# Design review: a nanobody against an anti-anti-sigma factor

The starting design is a nanobody (VHH) that finds no dependable placement on its target, an anti-anti-sigma factor from the Bacteroidota/Chlorobiota group. All structures and effects described here come from computation, and none from experiment.

Target sequence: MEFKTENIELNGQTFTSVILDDESPGLSKLSELKQIILEKLETGQKFIAIDLGSVSNMNSSGLGILISCLKSVKEFQGEFVLLNPCDKLRHIFQITKLDSVFNII

Starting nanobody: QVQLVESGGGLVQAGGSLTLSCVASGRTDGIVSMGWFRQAPGKEREFVAAIYIEIGHTNYADSVKGRFTISRDDAKNTVYLQMNSLKPEETAVYYCAAWDFGIGSPVGTIYNYWGQGTQVTVSS

Modelled complex:
Amino acid sequence: MEFKTENIELNGQTFTSVILDDESPGLSKLSELKQIILEKLETGQKFIAIDLGSVSNMNSSGLGILISCLKSVKEFQGEFVLLNPCDKLRHIFQITKLDSVFNII
Amino acid sequence: QVQLVESGGGLVQAGGSLTLSCVASGRTDGIVSMGWFRQAPGKEREFVAAIYIEIGHTNYADSVKGRFTISRDDAKNTVYLQMNSLKPEETAVYYCAAWDFGIGSPVGTIYNYWGQGTQVTVSS
Repeated sequence: MEFKTENIELNGQTFTSVILDDESPGLSKLSELKQIILEKLETGQKFIAIDLGSVSNMNSSGLGILISCLKSVKEFQGEFVLLNPCDKLRHIFQITKLDSVFNII
Repeated sequence: QVQLVESGGGLVQAGGSLTLSCVASGRTDGIVSMGWFRQAPGKEREFVAAIYIEIGHTNYADSVKGRFTISRDDAKNTVYLQMNSLKPEETAVYYCAAWDFGIGSPVGTIYNYWGQGTQVTVSS
């Protein structure tokens, strides 16, 4: 399944937002997301957001892939933002201390 | 498929310092984070410090910030906890824990490998 993308403005900077349209994305879906992000980084899109508005749950493998995405964006000297997580997902970031790792809006 | 072995525990006077180490062996290439937890007698296990390996980000419990430092030696697959200005209430068994990316687990149990623990005793 291809990922929908859109341009959004965050603090005066245009980000490419990749929309994760899956309530409980599995490892295969998240690995495809990582590949799409790598492709965008290689074409010069260094301001990357992932829209989590449709996600209600994520396991430890999924969190690990998000960390891997952050690492890749930082290696290209970009910025990485997570958008619209629900309260349950925000709580997951808090108990894993990933709320201090990710820029979450 | 990951084994964690702690060392460096012992008896130390209040205000003293101690360095714990944790060696990871086995299939370690999937480890996302390593950290330290502690459990005092009759109390629940509590978080102390963690490091996210690939990005180098560190987190600390509020009670140890400024006194404890977590670090890693990539060449030895080893994580260290430098504990300075130790207090008697920090007497506990200290456990090394690891989060392995390749094992999908419920987030409430994100650390899926644990060591046997090492005793730290801080005398007043």

Residues are numbered sequentially along each chain, not by an antibody scheme. Mutations are always in the binder, and each design is built on and compared with the working design, the best one so far.

## CDR1 and the CDR2 edge

The first design combines p.Met34Ile in CDR1 with p.Gly56Asp in CDR2; without a settled pose, neither original residue has an assignable partner. Predicted binding is improved, and this becomes the working design. Neither new residue touches the target consistently, so the contacts do not explain the gain.

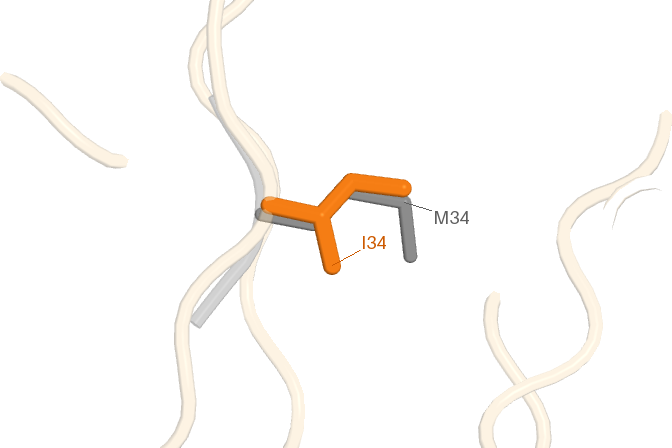
The site of p.Met34Ile, with no target residue near enough to draw; close-ups show the old side chain in gray, the new in orange and target residues in blue. Only one of the repeated predictions is pictured each time, with dashes for its possible hydrogen bonds; the text follows the consensus of the predictions, so the two can differ.

The mutation p.Tyr52Phe alters a CDR2 residue that rests against target Ile67, Leu98 and Val101 and hydrogen-bonds to the backbone of target Thr96. Predicted binding is essentially unchanged, so tyrosine stays. Phenylalanine keeps the nonpolar contacts without the bond, suggesting that the ring matters more than its hydroxyl.

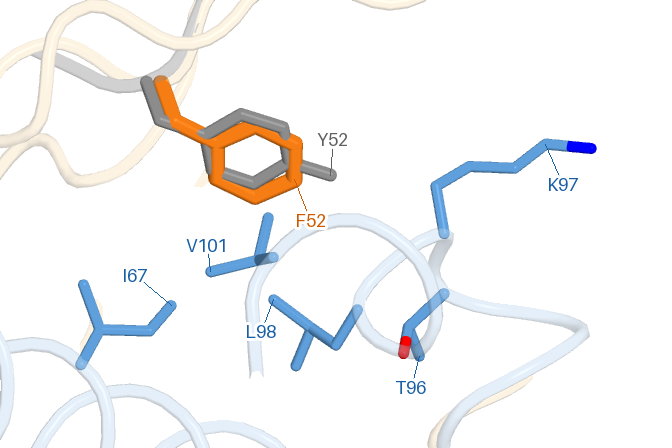
The p.Tyr52Phe mutation beside target Ile67, Thr96, Leu98 and Val101.

Next, p.Ile55Gln changes a CDR2 residue lying against target Ile67 and Lys71, while p.Gly104Leu changes a CDR3 residue whose backbone bonds to target Ser61. The pair reduces predicted binding and is dropped. The nanobody no longer has a reliable pose. Lost nonpolar contact at 55 or added bulk at 104 could be responsible.

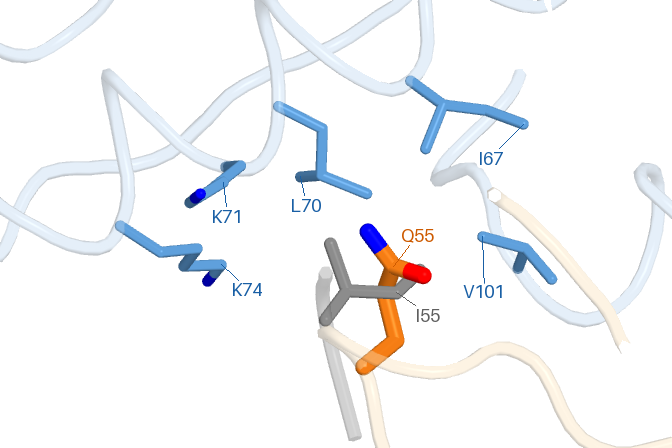
The p.Ile55Gln mutation with target Ile67, Leu70, Lys71 and Lys74.

The same isoleucine is replaced in p.Ile55Met, together with p.Asn59Arg. Binder Asn59, also in CDR2, hydrogen-bonds to target Ser100 and the backbone of target Lys97. Predicted binding is greatly reduced, and neither is kept. Again the placement becomes uncertain. Arginine may be too long to reproduce the bonds of the short amide, although methionine may share the blame.

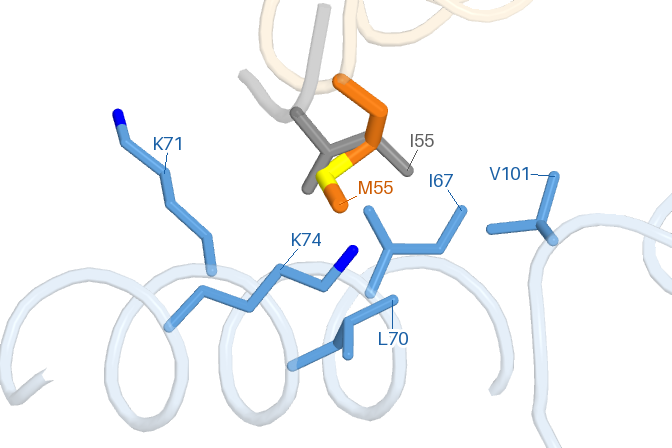
The p.Ile55Met mutation with target Ile67, Leu70, Lys71 and Lys74.

## CDR3 position 101 and the CDR2 tip

In CDR3, p.Phe101Pro replaces a residue that sits against target Gly64 and bonds through its backbone to target Ser61. Predicted binding is greatly improved, and proline joins the working design. It keeps both contacts. Elsewhere, binder Trp99 trades packing against target Ser60 for a hydrogen bond, while binder Tyr52 and Ile103 lose their bonds to target Thr96 and Ser60, respectively. Proline restricts the backbone and may hold the loop in a shape that suits the target helix.

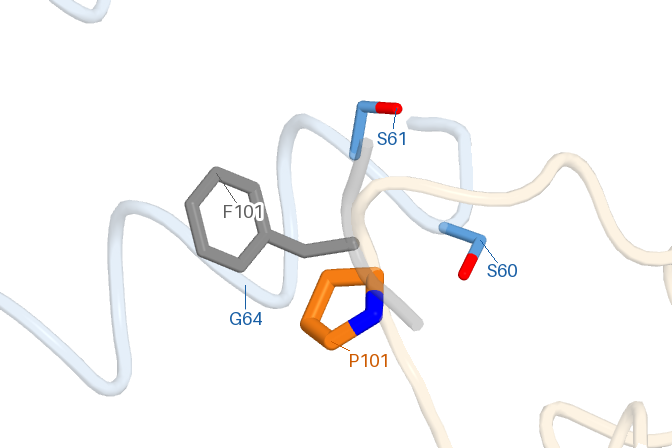
The p.Phe101Pro mutation facing target Ser60, Ser61 and Gly64.

Another design pairs p.Glu54Gln with p.Gly108Leu. Binder Glu54, in CDR2, leans on target Lys71 and forms a salt bridge with it, whereas Gly108 in CDR3 has no regular partner. With predicted binding about unchanged, the working design stands. Glutamine retains the packing without the salt bridge, and leucine grazes target Ile95. The charge seems dispensable, unless the two effects cancel.

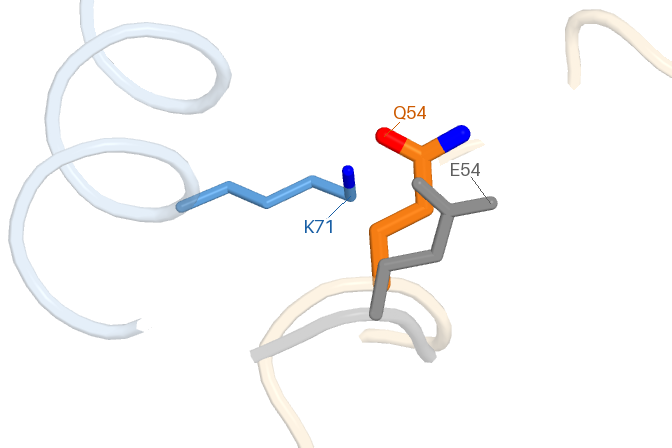
The p.Glu54Gln mutation next to target Lys71.

With p.Glu54Leu and p.Pro101Ala, the partner of target Lys71 changes along with the proline contacting target Ser61 and Gly64. Predicted binding is reduced, and both are set aside. Leucine reaches target Ile67 and Lys71, but alanine only brushes target Ser60, Ser61 and Gly64, and binder Trp99 loses contact with that glycine. A looser CDR3 is a plausible cause, though leucine could also contribute.

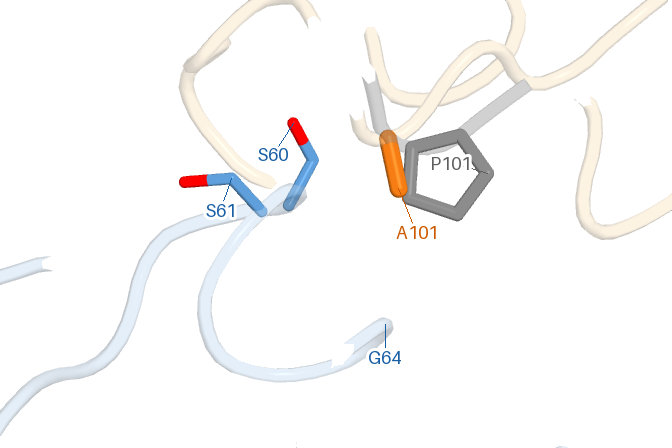
The p.Pro101Ala mutation facing target Ser60, Ser61 and Gly64.

The combination of p.Glu54Met, p.Ile55Leu and p.Pro101Val replaces the CDR2 residues lying on target Lys71 as well as the same proline. A large reduction in predicted binding rules it out. Both CDR2 residues still touch target Lys71, with methionine adding target Ser68 and leucine adding target Ile67 and Leu70. Valine reproduces the contacts of proline but lacks its ring, which may matter more than the broader CDR2 contact.

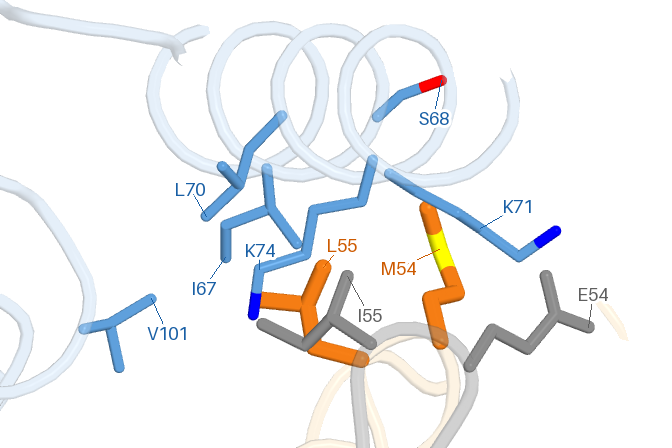
The p.Ile55Leu and p.Glu54Met mutations among target Ile67, Ser68, Leu70 and Lys71.

## CDR3 between target Ser60 and Thr96

The mutations p.Ser105Lys and p.Ile110Val replace a serine that skims target Ser60 and an isoleucine resting on target Thr96. Predicted binding is reduced, so neither is carried forward. Lysine makes a main-chain bond with target Ser60, valine still meets target Thr96, and binder Val107 gains contact with target Ile92. These contacts do not account for the loss, though valine may fill its space less well.

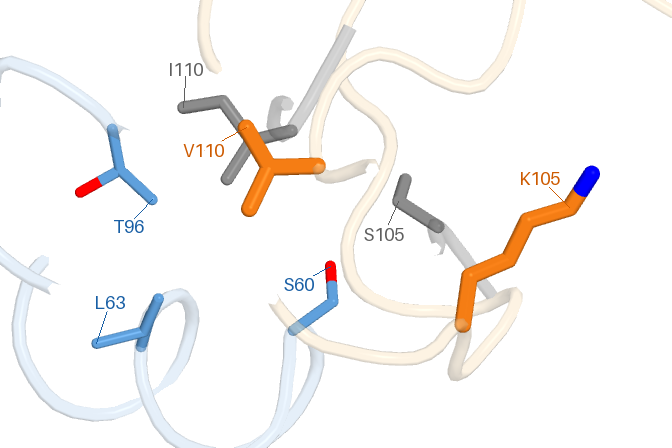
The p.Ile110Val and p.Ser105Lys mutations near target Ser60, Leu63 and Thr96.

Next come p.Trp99Asn and p.Ile110Tyr. Binder Trp99 bonds to target Ser60 and covers target Leu63, Gly64, Ile67 and Leu98, while the isoleucine meets target Thr96. Predicted binding is sharply reduced, and the design is discarded. The pose shifts, with asparagine bonding only to the backbone of target Ser60 and tyrosine lying against target Leu63, Thr96 and Leu98. Tyrosine probably cannot make up for the missing indole surface, and may itself crowd the site.

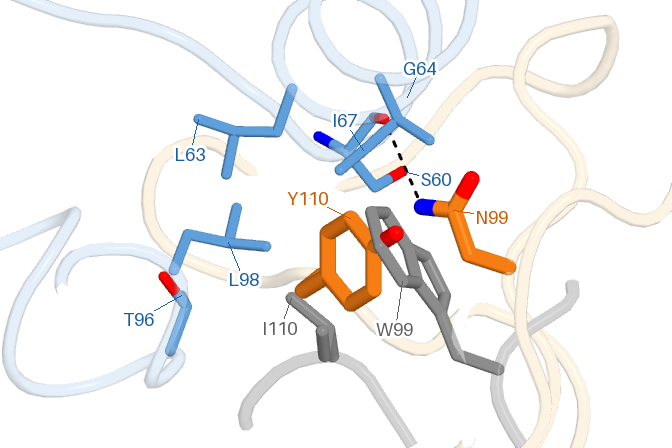
The p.Trp99Asn and p.Ile110Tyr mutations with target Ser60, Leu63, Gly64, Ile67, Thr96 and Leu98.

On its own, p.Trp99Tyr puts a smaller aromatic ring over that same patch. Predicted binding is reduced, and tryptophan remains. Tyrosine bonds to the backbones of target Ser60 and Gly64 but packs only against target Ile67. Hydrogen bonds appear to be a poor substitute for broad nonpolar coverage here.

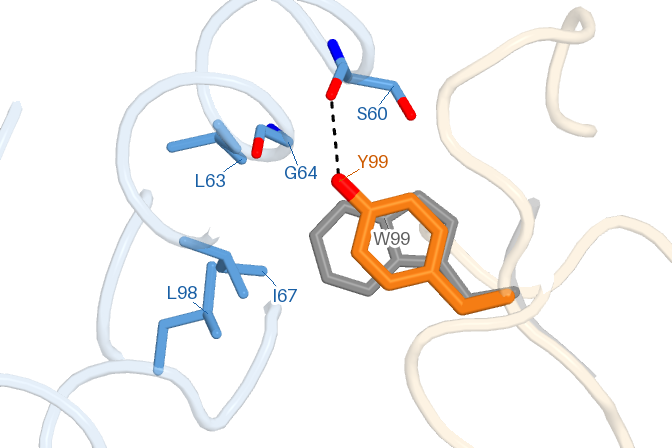
The p.Trp99Tyr mutation over target Ser60, Leu63, Gly64, Ile67 and Leu98.

The mutation p.Ile110Leu moves the branch point of the side chain touching target Thr96. This improves predicted binding and enters the working design. Leucine spans target Ser60 and Thr96, and binder Val107 now meets target Asn59 and Ile92. Branching farther from the backbone probably fits the gap better and helps the neighboring loop settle.

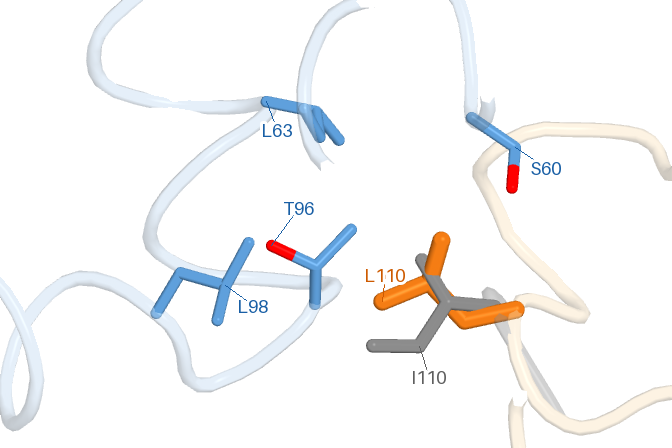
The p.Ile110Leu mutation among target Ser60, Leu63, Thr96 and Leu98.

A design with p.Pro101Arg and p.Leu110Ile replaces the proline at target Ser61 and Gly64 and the leucine spanning target Ser60 and Thr96. Predicted binding is greatly reduced, and neither is adopted. Arginine keeps the backbone bond but leaves target Gly64, isoleucine touches both of leucine's partners, and binder Glu54 loses its salt bridge. Undoing the previous gain likely explains part of the drop, and losing proline may explain the rest.

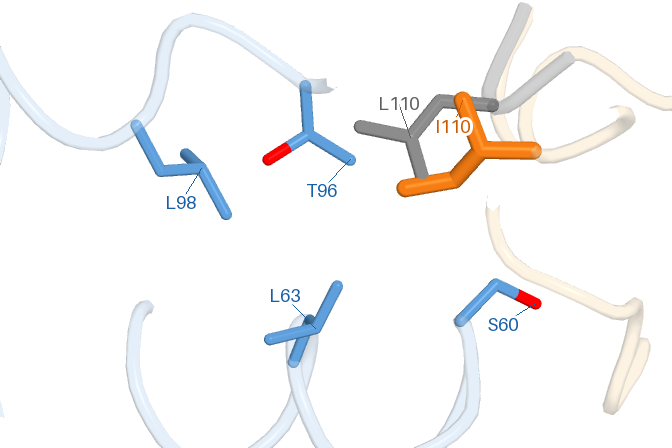
The p.Leu110Ile mutation among target Ser60, Leu63, Thr96 and Leu98.

In p.Gly104Ala, a methyl group is added to a CDR3 residue that now has no persistent target contact. Predicted binding is effectively unchanged, and the working design keeps glycine. Alanine finds no steady partner either, so the methyl seems merely tolerated.

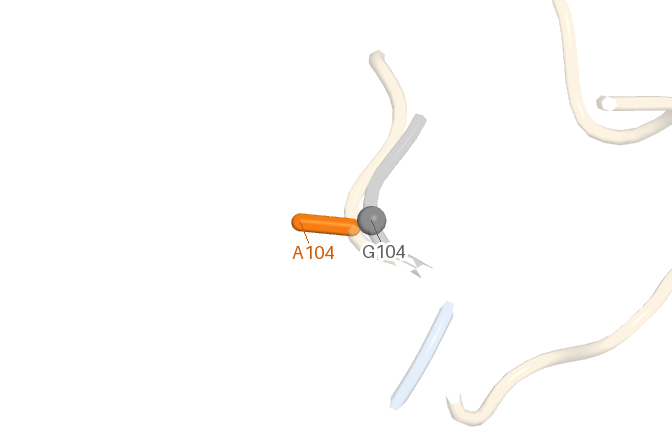
The site of p.Gly104Ala, with no target residue close enough to show.

The mutation p.Leu110Val shortens the side chain bridging target Ser60 and Thr96. The result is reduced predicted binding, so leucine stays. Valine reaches only the threonine, and binder Val107 loses target Asn59 and Ile92. This supports the idea that leucine's reach helps seat the loop.

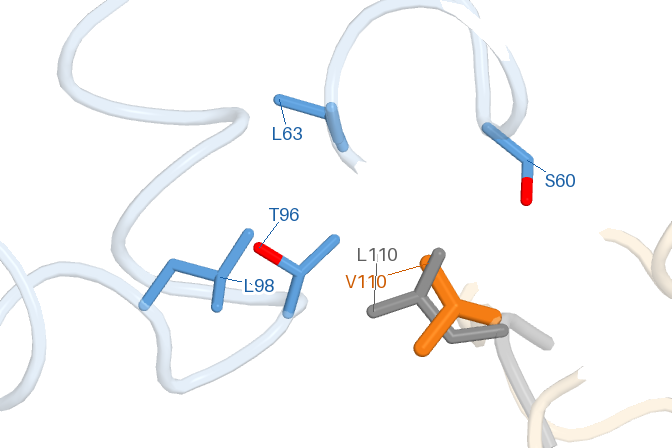
The p.Leu110Val mutation among target Ser60, Leu63, Thr96 and Leu98.

The same bridging leucine changes in p.Leu110Gln, accompanied by p.His57Val in CDR2. Binder His57 bonds to the backbone of target Ser100 and touches target Val101. Predicted binding is strongly reduced, and both are rejected. Valine keeps the packing but loses the bond; glutamine touches target Thr96 and bonds to its backbone but gives up target Ser60. The missing histidine bond or a partly buried amide could each be costly.

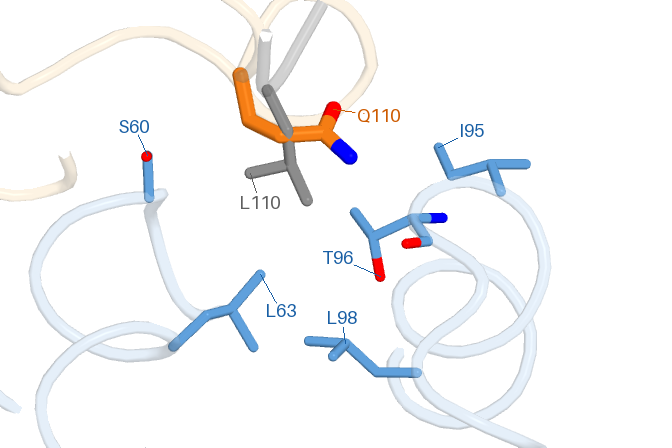
The p.Leu110Gln mutation near target Ser60, Leu63, Ile95, Thr96 and Leu98.

## The middle of CDR3 and the CDR2 flank

One design brings together p.Gly104Ala, p.Val107Pro and p.Gly108Glu. Beforehand, binder Gly104 has no stable partner, the valine touches target Asn59 and Ile92, and binder Gly108 just grazes target Ile95. Predicted binding is improved, and all three pass into the working design. Alanine bonds through its backbone to target Ser61, proline retains target Ile92, and glutamate lies against target Ile95. Binder Ile103 and Ser105 gain backbone bonds to target Ser60, while binder Trp99 loses its bond there. A stiffer loop may present its backbone better, but no single mutation can be credited, and alanine alone makes little difference.

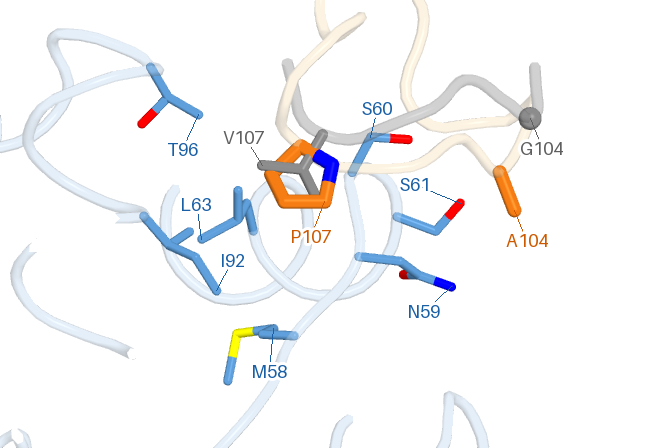
The p.Val107Pro and p.Gly104Ala mutations with target Asn59, Ser60, Ser61 and Ile92.

In CDR2, p.Tyr52Phe, p.Ile53Leu and p.Glu54Leu are combined. The tyrosine now contacts target Leu98 and Val101, the isoleucine has no lasting contact, and the glutamate rests on target Lys71. Predicted binding is reduced, leaving the working design as it is. Binder Phe52 and Leu54 both add target Ile67 and binder Leu53 stays unengaged, but binder Asn59 loses its bond to the backbone of target Lys97. The extra nonpolar contact may come at the expense of that polar anchor.

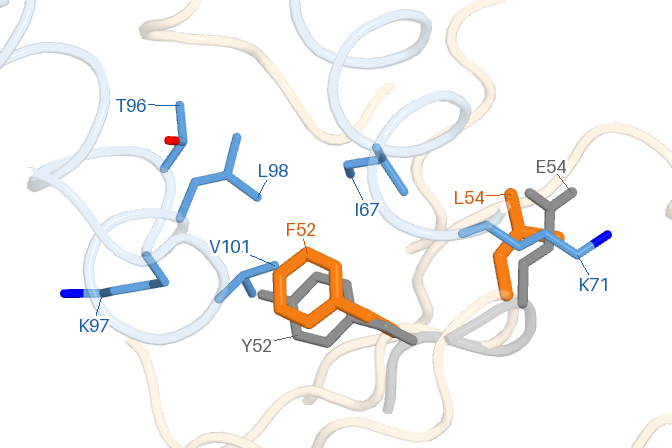
The p.Tyr52Phe and p.Glu54Leu mutations with target Ile67, Lys71, Lys97, Leu98 and Val101.

The mutation p.Gly102Ser alters a CDR3 residue in glancing contact with target Ser61. Predicted binding is practically unchanged, and glycine is retained. Serine makes the same faint contact, so its hydroxyl appears to add nothing.

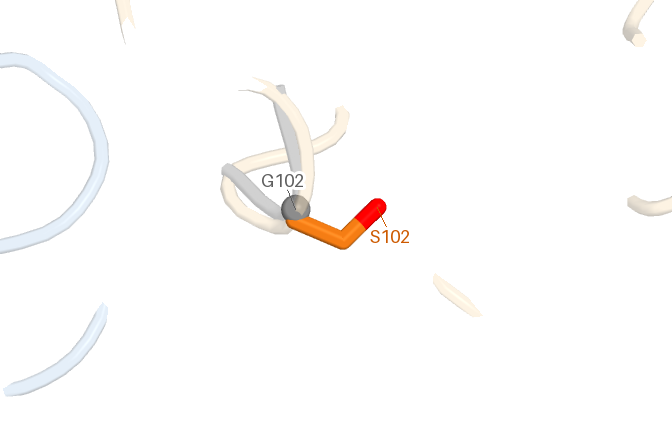
The site of p.Gly102Ser, with no target residue near enough to draw.

## The whole interface

The best design carries p.Met34Ile, p.Gly56Asp, p.Phe101Pro, p.Gly104Ala, p.Val107Pro, p.Gly108Glu and p.Ile110Leu. Its predicted binding is greatly improved over the start, and its interface is modelled with confidence.

Final nanobody: QVQLVESGGGLVQAGGSLTLSCVASGRTDGIVSIGWFRQAPGKEREFVAAIYIEIDHTNYADSVKGRFTISRDDAKNTVYLQMNSLKPEETAVYYCAAWDPGIASPPETLYNYWGQGTQVTVSS

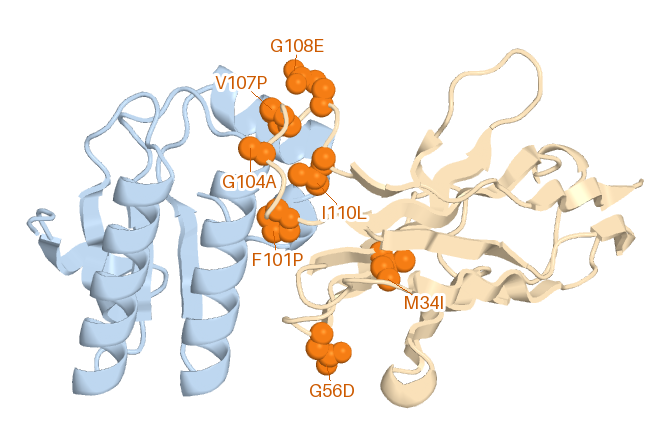
The final complex, with the target in pale blue, the binder in pale orange and side chains that differ from the start as orange spheres.

In CDR3, the predictions favor a broad tryptophan at 99 over target Leu63, Gly64, Ile67 and Leu98, proline at 101 against target Gly64, and leucine at 110 between target Ser60 and Thr96. Each is supported by a single-mutation comparison. Binder Ala104, Pro107 and Glu108 are favored as a set, in a loop that offers its backbone to target Ser60 and Ser61 and covers target Ile92 and Ile95.

In CDR2, the favored arrangement has an aromatic ring at 52, isoleucine at 55 against target Leu70, Lys71 and Lys74, and binder His57 and Asn59 hydrogen-bonding around target Lys97 and Ser100. The binder's framework Phe47 also touches target Lys97 but is untested.

The predictions argue against smaller side chains at binder positions 99 and 110. Less certainly, because the evidence comes from combined mutations, they discourage replacing binder Pro101, Ile55, His57 or Asn59, or making position 54 nonpolar. Overall they favor close fit and a restrained CDR3 over simply adding contacts.